Engineer: The surface this binder covers combines a helical stretch, a loop and the adjoining beta strands of a bacterial ABM domain-containing protein. The binder is a helical minibinder of 85 residues.

The target sequence is: MLGAVAELTVKEGSQAEFEKVALELEAAVNANEDGVLFYKLFKVKDATNKYIFMEQYKDAAAVEAHRGFEHFKRLGRAMGPFLDGAPVVTRMDKVS

The starting binder is: SEIAFVLKNPSLESYFLDQADKYIKRQGIKSPKERRKIRKKLKKLGEKYDRLAERVYKKYGSYESEPVVKALKGEVYEDLFLALS

The predicted pose of the binder on its target:
Amino acid sequence: MLGAVAELTVKEGSQAEFEKVALELEAAVNANEDGVLFYKLFKVKDATNKYIFMEQYKDAAAVEAHRGFEHFKRLGRAMGPFLDGAPVVTRMDKVS
Amino acid sequence: SEIAFVLKNPSLESYFLDQADKYIKRQGIKSPKERRKIRKKLKKLGEKYDRLAERVYKKYGSYESEPVVKALKGEVYEDLFLALS
Repeated sequence: MLGAVAELTVKEGSQAEFEKVALELEAAVNANEDGVLFYKLFKVKDATNKYIFMEQYKDAAAVEAHRGFEHFKRLGRAMGPFLDGAPVVTRMDKVS
Repeated sequence: SEIAFVLKNPSLESYFLDQADKYIKRQGIKSPKERRKIRKKLKKLGEKYDRLAERVYKKYGSYESEPVVKALKGEVYEDLFLALS
């Protein structure tokens, strides 16, 4: 099993618009991607504009499939205008 | 902001290579072969966006068309996310 966290920094004042698109992405991933075991948006505690997607995938094939879905490409692009910098991604293997 | 700045300047390849190096450092990747693989992947994306930026500039005379810049930002951030995954 594979894990990822994606840190997203959002332009001040764009939090509501970002959350709308990001939650649409969360819903689409959970509804359409069989290989995704966990996919949820979190807001960093005590921060005004930092978010983390916490992600768990069945295997590498599930990660490749996620990258290729039209809902991911469309909603990822729709998030871009609200971001204040590049996403910071950390990838990990499940220990057990 | 970083995307808008980069799109107004000639080298998105350099921007993507910087992102590759940050990821390599964050992951603690030591293998020279694996580092080259990641840099090659991000370099290719940067070249794609340099060509796209050139076409946008030819068509509109500016990178500052709001719908075009908005679409490019989404694509750049998506491709960085995908490439580093």

Analyst: All the structures and binding outcomes we discuss are computational estimates, and none has been measured.

Engineer: The first design is Q19->N + R26->P + S85->N. On binder helix 2, Q19 grazes target A86, while R26 rests on target V88 and hydrogen-bonds to the V89 backbone. The backbone of the binder's terminal S85 bonds to target R67 and R91. How does it fare?

Analyst: It ranks lower than the start, with no reliable placement on the target. Proline tends to disrupt helices, which makes it a suspect, but these swaps aren't separated here.

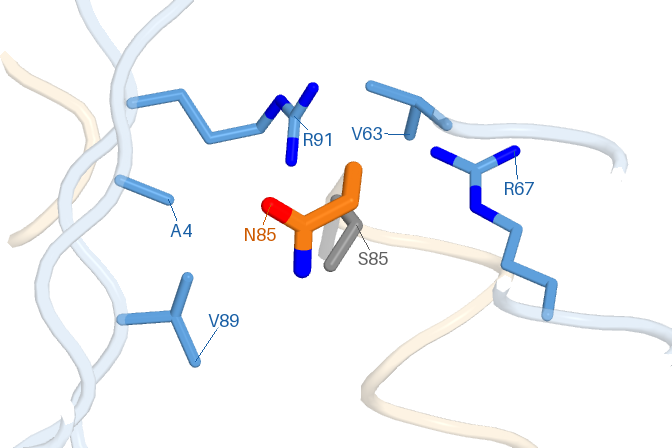
S85->N is overlaid on the earlier pose near target R67, V89 and R91, with the old side chain gray, the new one orange and target residues blue. Throughout, dashed lines are the polar contacts of just the one model drawn; only those that persist from model to model count as bonds in the text.

Engineer: What about L82->A, on helix 4, where the leucine lies against target F72?

Analyst: Predicted binding is unchanged. Alanine only brushes target R67, so the leucine's contact with F72 seems dispensable in this setting.

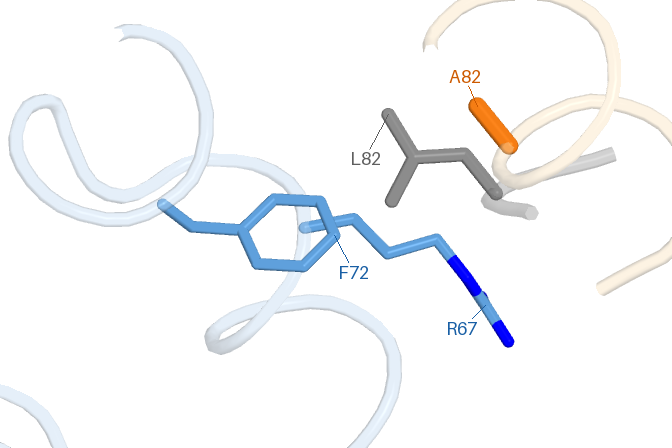
L82->A is shown with target R67 and F72.

Engineer: And S85->N alone, at the residue whose backbone bonds to target R67 and R91?

Analyst: It ranks level with the start. Both bonds persist, probably because they don't need a particular side chain. Asparagine also meets target V89, and binder E78 and L84 gain contacts, without evident benefit.

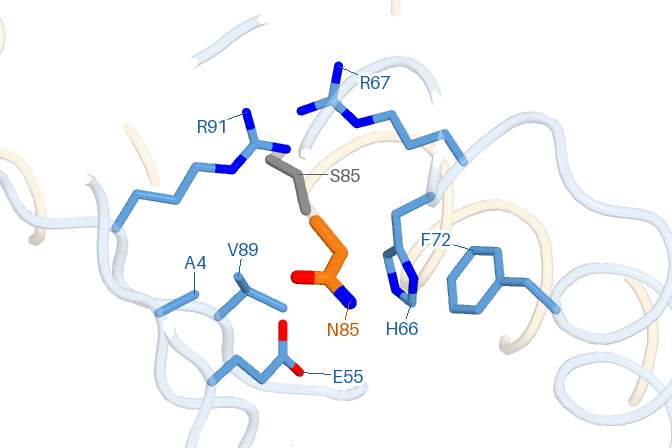
S85->N appears among target H66, R67, V89 and R91.

Engineer: Next is R26->F + Y77->M. The arginine holds target V88 and V89. The tyrosine, on helix 4, lies across target L83, G85, A86 and P87 and bonds to the G85 backbone.

Analyst: The pair is predicted to destabilize the complex, and the binder's position becomes uncertain. Neither new side chain can supply the old hydrogen bonds, so either swap could be responsible.

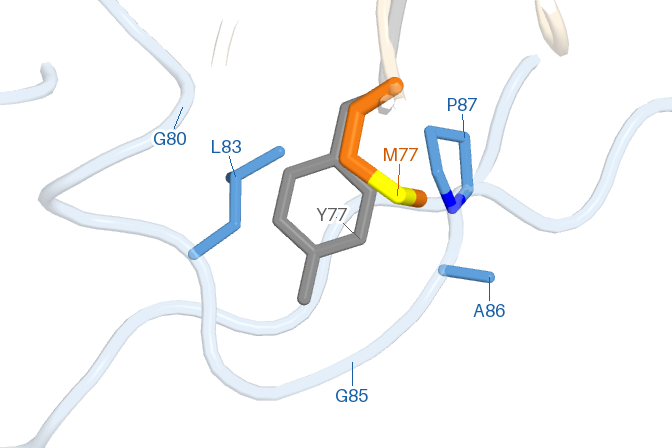
Y77->M is overlaid on the earlier pose beside target L83, G85, A86 and P87.

Engineer: Binder F81, on helix 4, contacts target F72, P87 and V89. What does F81->I do?

Analyst: The predicted effect is neutral. Isoleucine keeps target F72 and P87, and binder K73 gains a bond to the target L83 backbone. Another hydrophobic side chain apparently suffices in this pose.

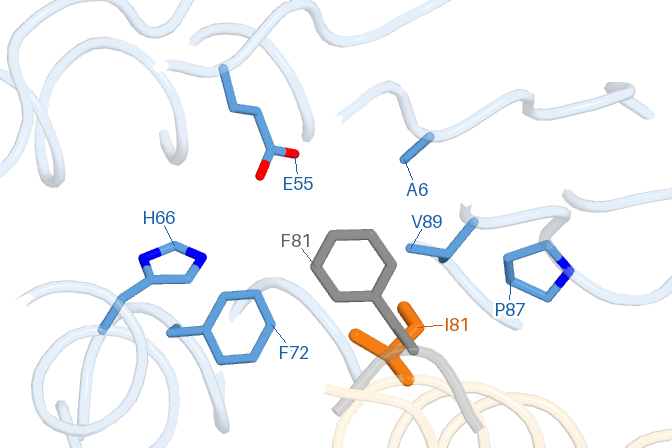
F81->I is shown near target F72, P87 and V89.

Engineer: What if R26->F comes alone, replacing the arginine that meets target V88 and V89?

Analyst: It scores below the start, and no dependable bound arrangement emerges. A ring could cover valine, but it cannot donate a hydrogen bond, which suggests that arginine's polar end helps locate the binder on this strand.

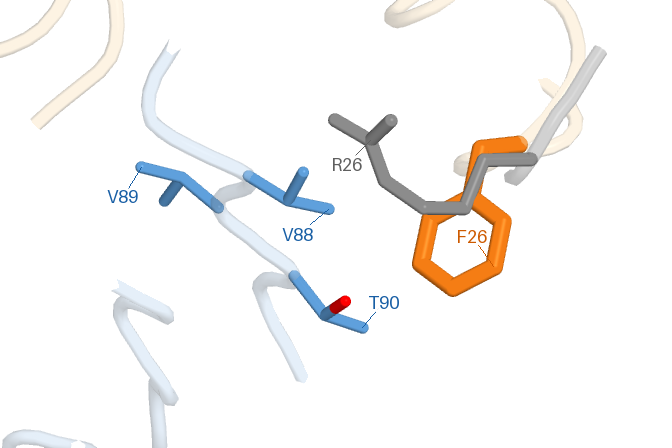
R26->F is drawn with target V88, V89 and T90.

Engineer: Still working from the start, we have E78->A on helix 4. The glutamate makes only glancing contact with target K73 and R77.

Analyst: Predicted binding is greatly improved, making this the best design so far. Alanine sits against target R77. Binder L80 now meets target A86, and the backbones of binder E75 and L84 bond to target R77 and R91, respectively. Glutamate might look suited to its positive neighbours, but a small side chain probably lets the whole helix settle closer.

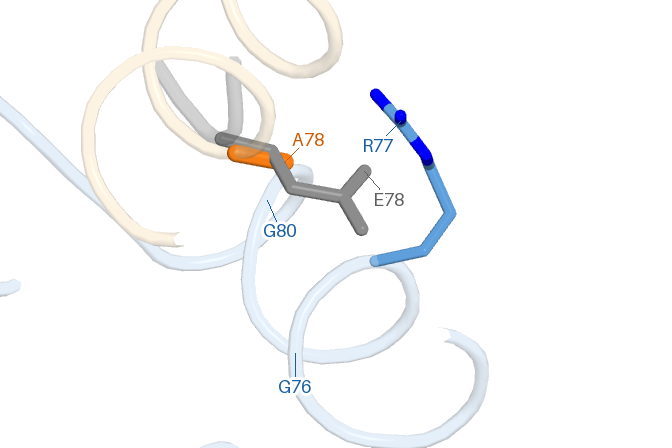
E78->A is shown by target G76, R77 and G80, with the old binder overlaid on the new pose.

Engineer: From that design comes Y77->N + A78->E + F81->W. The tyrosine covers target L83 through A86, the alanine meets target R77, and the phenylalanine now sits among target L8, L25, F72, G76, M79 and P87.

Analyst: It ranks far lower and cannot be placed with confidence. Restoring glutamate undoes a favorable swap. Asparagine may also cover too little of the loop, and tryptophan may crowd the pocket, but their shares are unknown.

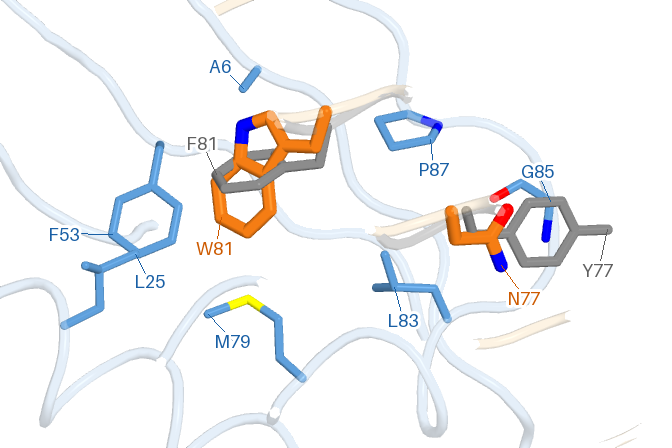
F81->W and Y77->N appear with target L25, M79, L83, G85 and P87.

Engineer: E34->K reverses a charge on helix 3, at a position with no lasting target contact. Does it matter?

Analyst: Predicted binding stays about the same. Lysine finds no steady partner either, which likely explains the indifference.

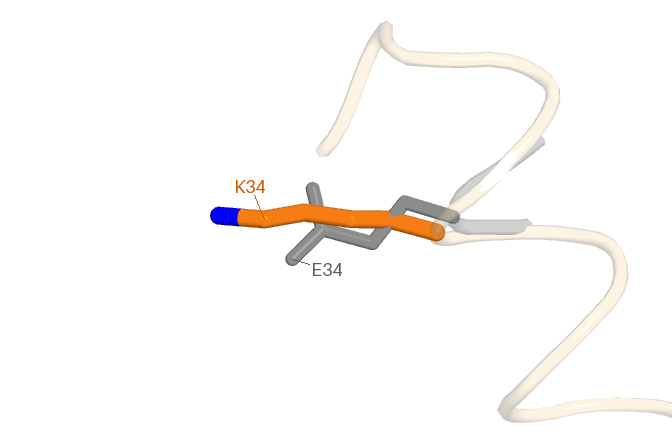
E34->K is shown with no target residue close enough to draw.

Engineer: Consider Y49->N + K73->E + G74->A. The tyrosine, on helix 3, skims target R77. On helix 4, the lysine just reaches target D84, and the glycine lightly touches target G80 and P81.

Analyst: Together they are predicted to stabilize the complex, and all three join A78 in the best design so far. Binder E73 forms a salt bridge with target K11, A74 rests on target G80 and P81, and N49 has no steady contact. Charge pairing and a helix-favoring methyl group are both plausible contributors, though neither is isolated.

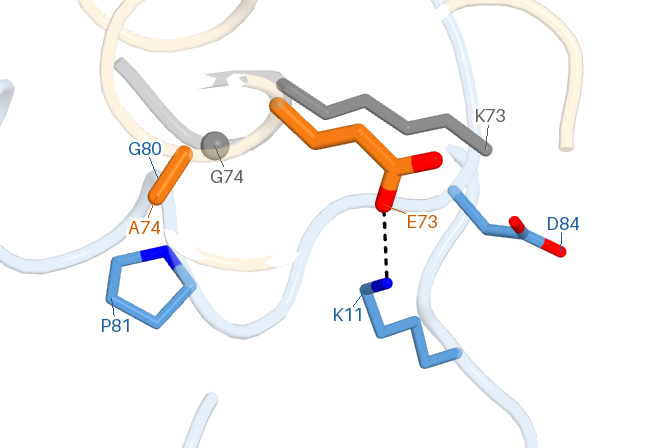
G74->A and K73->E are shown with target K11, G80, P81 and D84.

Engineer: How about Y23->D + A78->E? The tyrosine, on helix 2, grazes target V89 and R91, and the alanine lies against target R77.

Analyst: The predicted effect is strongly negative. Binder D23 makes a salt bridge with target R91, and E78 still meets target R77, but binder Q27 loses its contact with target T90 and its bond to the R91 backbone. This fits a preference for alanine at binder position 78, although the aspartate may cost something too.

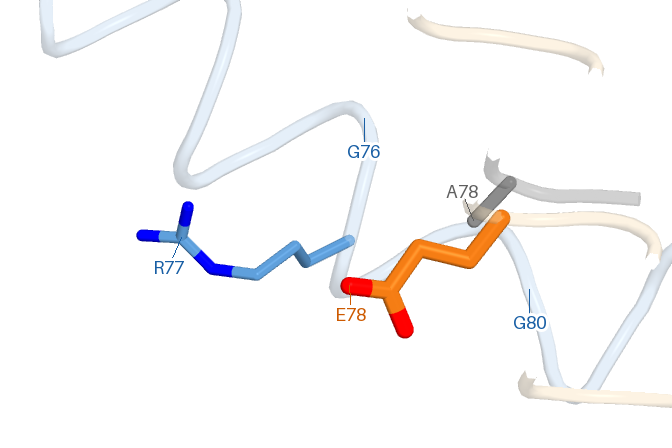
A78->E appears beside target G76, R77 and G80.

Engineer: Next is Q27->T + L82->I + S85->D. The glutamine, on helix 2, touches target T90 and R91 and bonds to the R91 backbone. The leucine covers target F72, K73 and G76. The serine touches target F72 and bonds to R67 and R91.

Analyst: It ranks alongside the best design so far and isn't kept. Threonine touches target R91 without the backbone bond, and isoleucine adds target R77. Aspartate bonds to target Y39 and H66 but approaches the negative E55. Gains and losses may cancel.

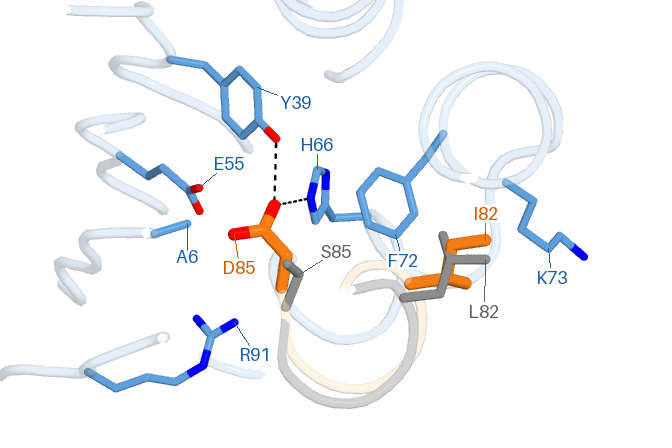
S85->D and L82->I are drawn with target Y39, E55, H66, F72 and R91.

Engineer: And Q19->F + Q27->N + A71->I? Binder Q19 rests on target A86, Q27 holds target T90 and R91, and A71, on helix 4, has no regular partner.

Analyst: Predicted binding is essentially unchanged, so none carries forward. Phenylalanine extends to target P87, asparagine bonds to the backbones of target V89 and R91, and isoleucine stays unengaged. Binder R26 loses its bond to target V89, and binder F81 and L84 lose some packing, perhaps offsetting the additions.

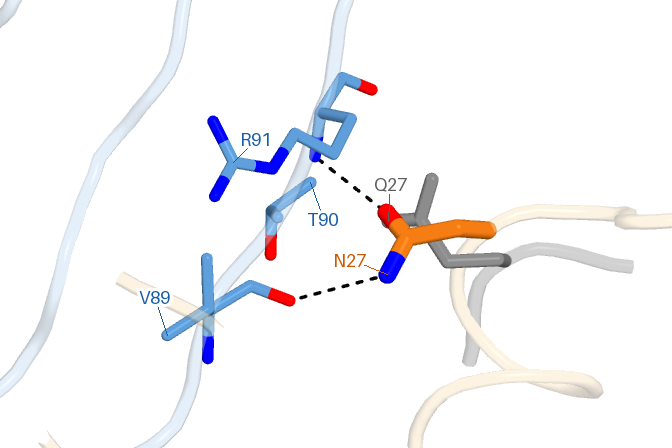
Q27->N is shown along target V89, T90 and R91.

Engineer: Binder E75, on helix 4, has a salt bridge with target R77. What happens with E75->S?

Analyst: The ranking hardly moves. Serine only brushes that arginine, while binder L80 gains contact with target P87. The bridge seems to add little, possibly because water competes for both charges.

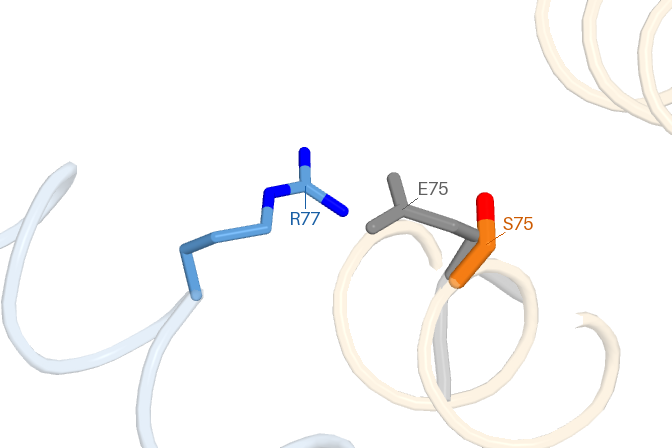
E75->S appears next to target R77.

Engineer: Now R26->E + K48->R. Binder R26 lies on target V88 and bonds to the V89 backbone, while K48, on helix 3, is near the similarly charged target R77.

Analyst: Predicted binding is reduced. Glutamate scarcely reaches target V88, the backbone bond is gone, and binder Y77 and F81 lose some packing. Binder R48 leaves the charge mismatch in place. I suspect position 26, since glutamate, like phenylalanine, cannot donate arginine's hydrogen bond.

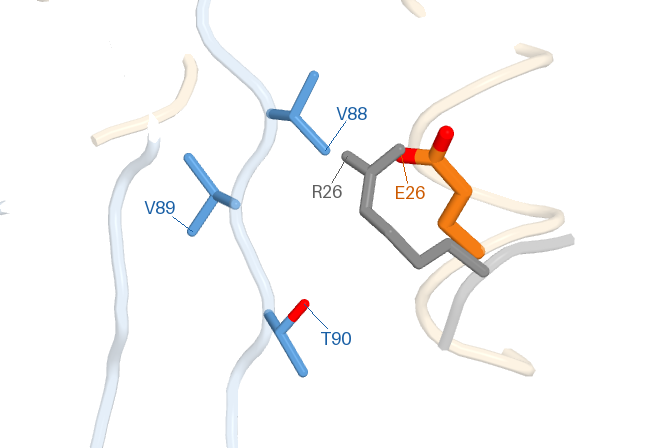
R26->E is shown with target V88, V89 and T90.

Engineer: What about P10->G + Q27->N? The proline is in a binder loop without steady target contact, and the glutamine touches target T90 and R91, bonding to the latter's backbone.

Analyst: This scores above the best design so far and replaces it. Asparagine again bonds to the backbones of target V89 and R91, while binder R26 gives up its V89 bond. Glycine makes no lasting contact. The shorter amide may suit the strand, but it brought no net gain in the earlier combination, so the loop swap may matter too.

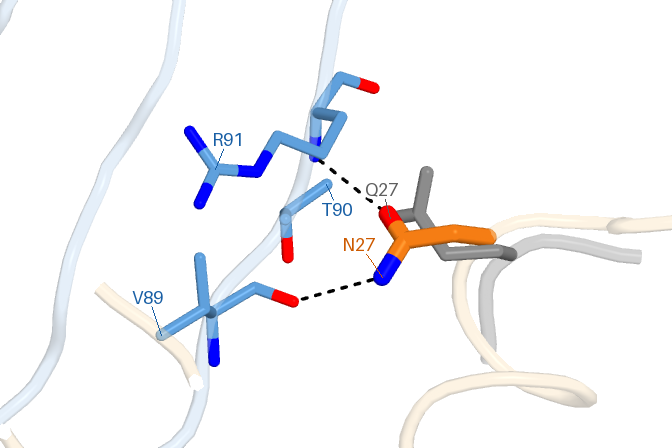
Q27->N is drawn beside target V89, T90 and R91.

Engineer: With both kept, N27->Y replaces the asparagine that bonds to target V89 and R91. How does that compare?

Analyst: It ranks lower. Tyrosine leans on target R91 but makes neither backbone bond, and extra packing elsewhere doesn't compensate. A compact amide probably matches the strand's polar groups better than a bulky ring.

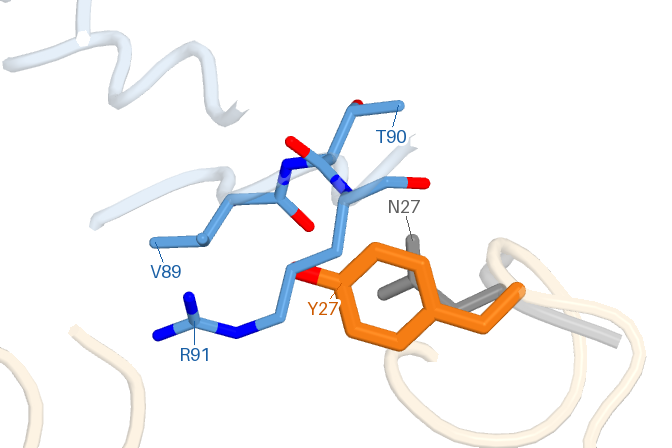
N27->Y appears with target V89, T90 and R91.

Engineer: Take N27->Y + A74->M + F81->L. The asparagine bonds to that same strand, the alanine meets target G80 and P81, and the phenylalanine contacts target L8, L25, F72, G76 and M79.

Analyst: Predicted binding is sharply reduced. The asparagine's bonds vanish again, while methionine keeps alanine's partners. Leucine touches target G76, M79 and P87 but misses L8, L25 and F72. The drop exceeds that for tyrosine alone, plausibly because the pocket is underfilled, though methionine's bulk could contribute.

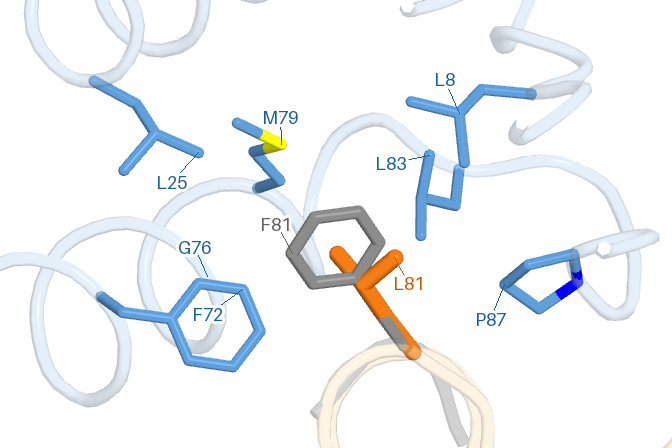
F81->L is shown among target L8, L25, F72, G76, M79 and P87.

Engineer: And Y77->K + L82->W? The tyrosine covers target L83, D84 and G85, and the leucine lies along target F72, K73, G76 and R77.

Analyst: These swaps are predicted to destabilize the complex severely. Lysine contacts target G80, L83 and G85, while tryptophan meets target F72 and bonds with R67, leaving leucine's other partners. Losing a flat ring on the loop or adding bulk against the helix could each disturb the fit.

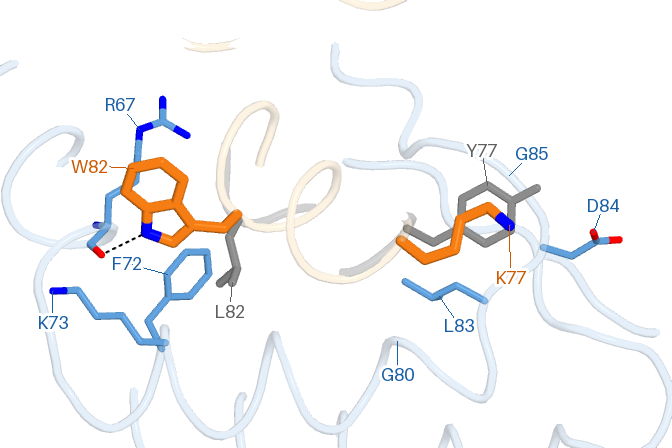
L82->W and Y77->K are drawn with target R67, F72, G80, L83 and G85.

Engineer: Which design is best overall?

Analyst: The one carrying P10->G + Q27->N + Y49->N + K73->E + G74->A + E78->A. It ranks far higher than the start, and its interface is predicted with confidence.

Its sequence is: SEIAFVLKNGSLESYFLDQADKYIKRNGIKSPKERRKIRKKLKKLGEKNDRLAERVYKKYGSYESEPVVKALEAEVYADLFLALS

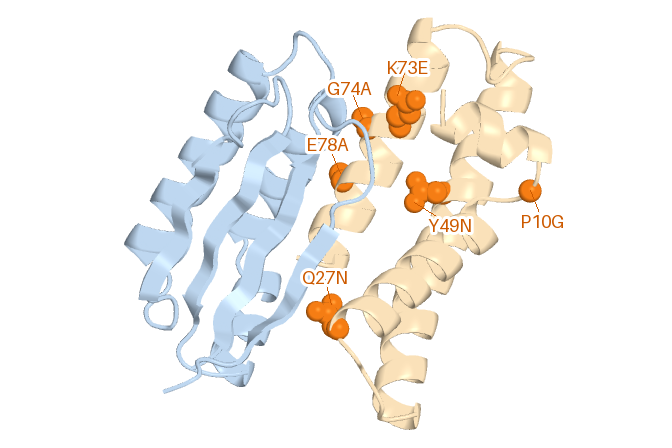
The whole final complex is shown with the target pale blue, the binder pale orange and side chains that differ from the start as orange spheres.

Engineer: So what does this target want from a binder?

Analyst: The predictions favor a closely seated helix 4. The clearest preference is alanine over glutamate at binder position 78, against target R77. Around it, binder F81 fills a hydrophobic pocket, Y77 covers the target loop and L82 lies along the target helix. Evidence for those three is less direct, since the losses come from combined swaps, and the starting design tolerates isoleucine at 81 or alanine at 82. Binder A74 against target G80 and P81, and E73 opposite target K11, are favored as part of a group.

On helix 2, the predictions favor arginine at 26 over target V88 and a compact amide at 27 that bonds to the backbones of target V89 and R91. They disfavor phenylalanine at 26, tyrosine at 27, and combinations that put proline or glutamate at 26 or remove the ring at 77. An added salt bridge doesn't guarantee better predicted binding, so close fit and hydrogen bonds to the strand appear to come first.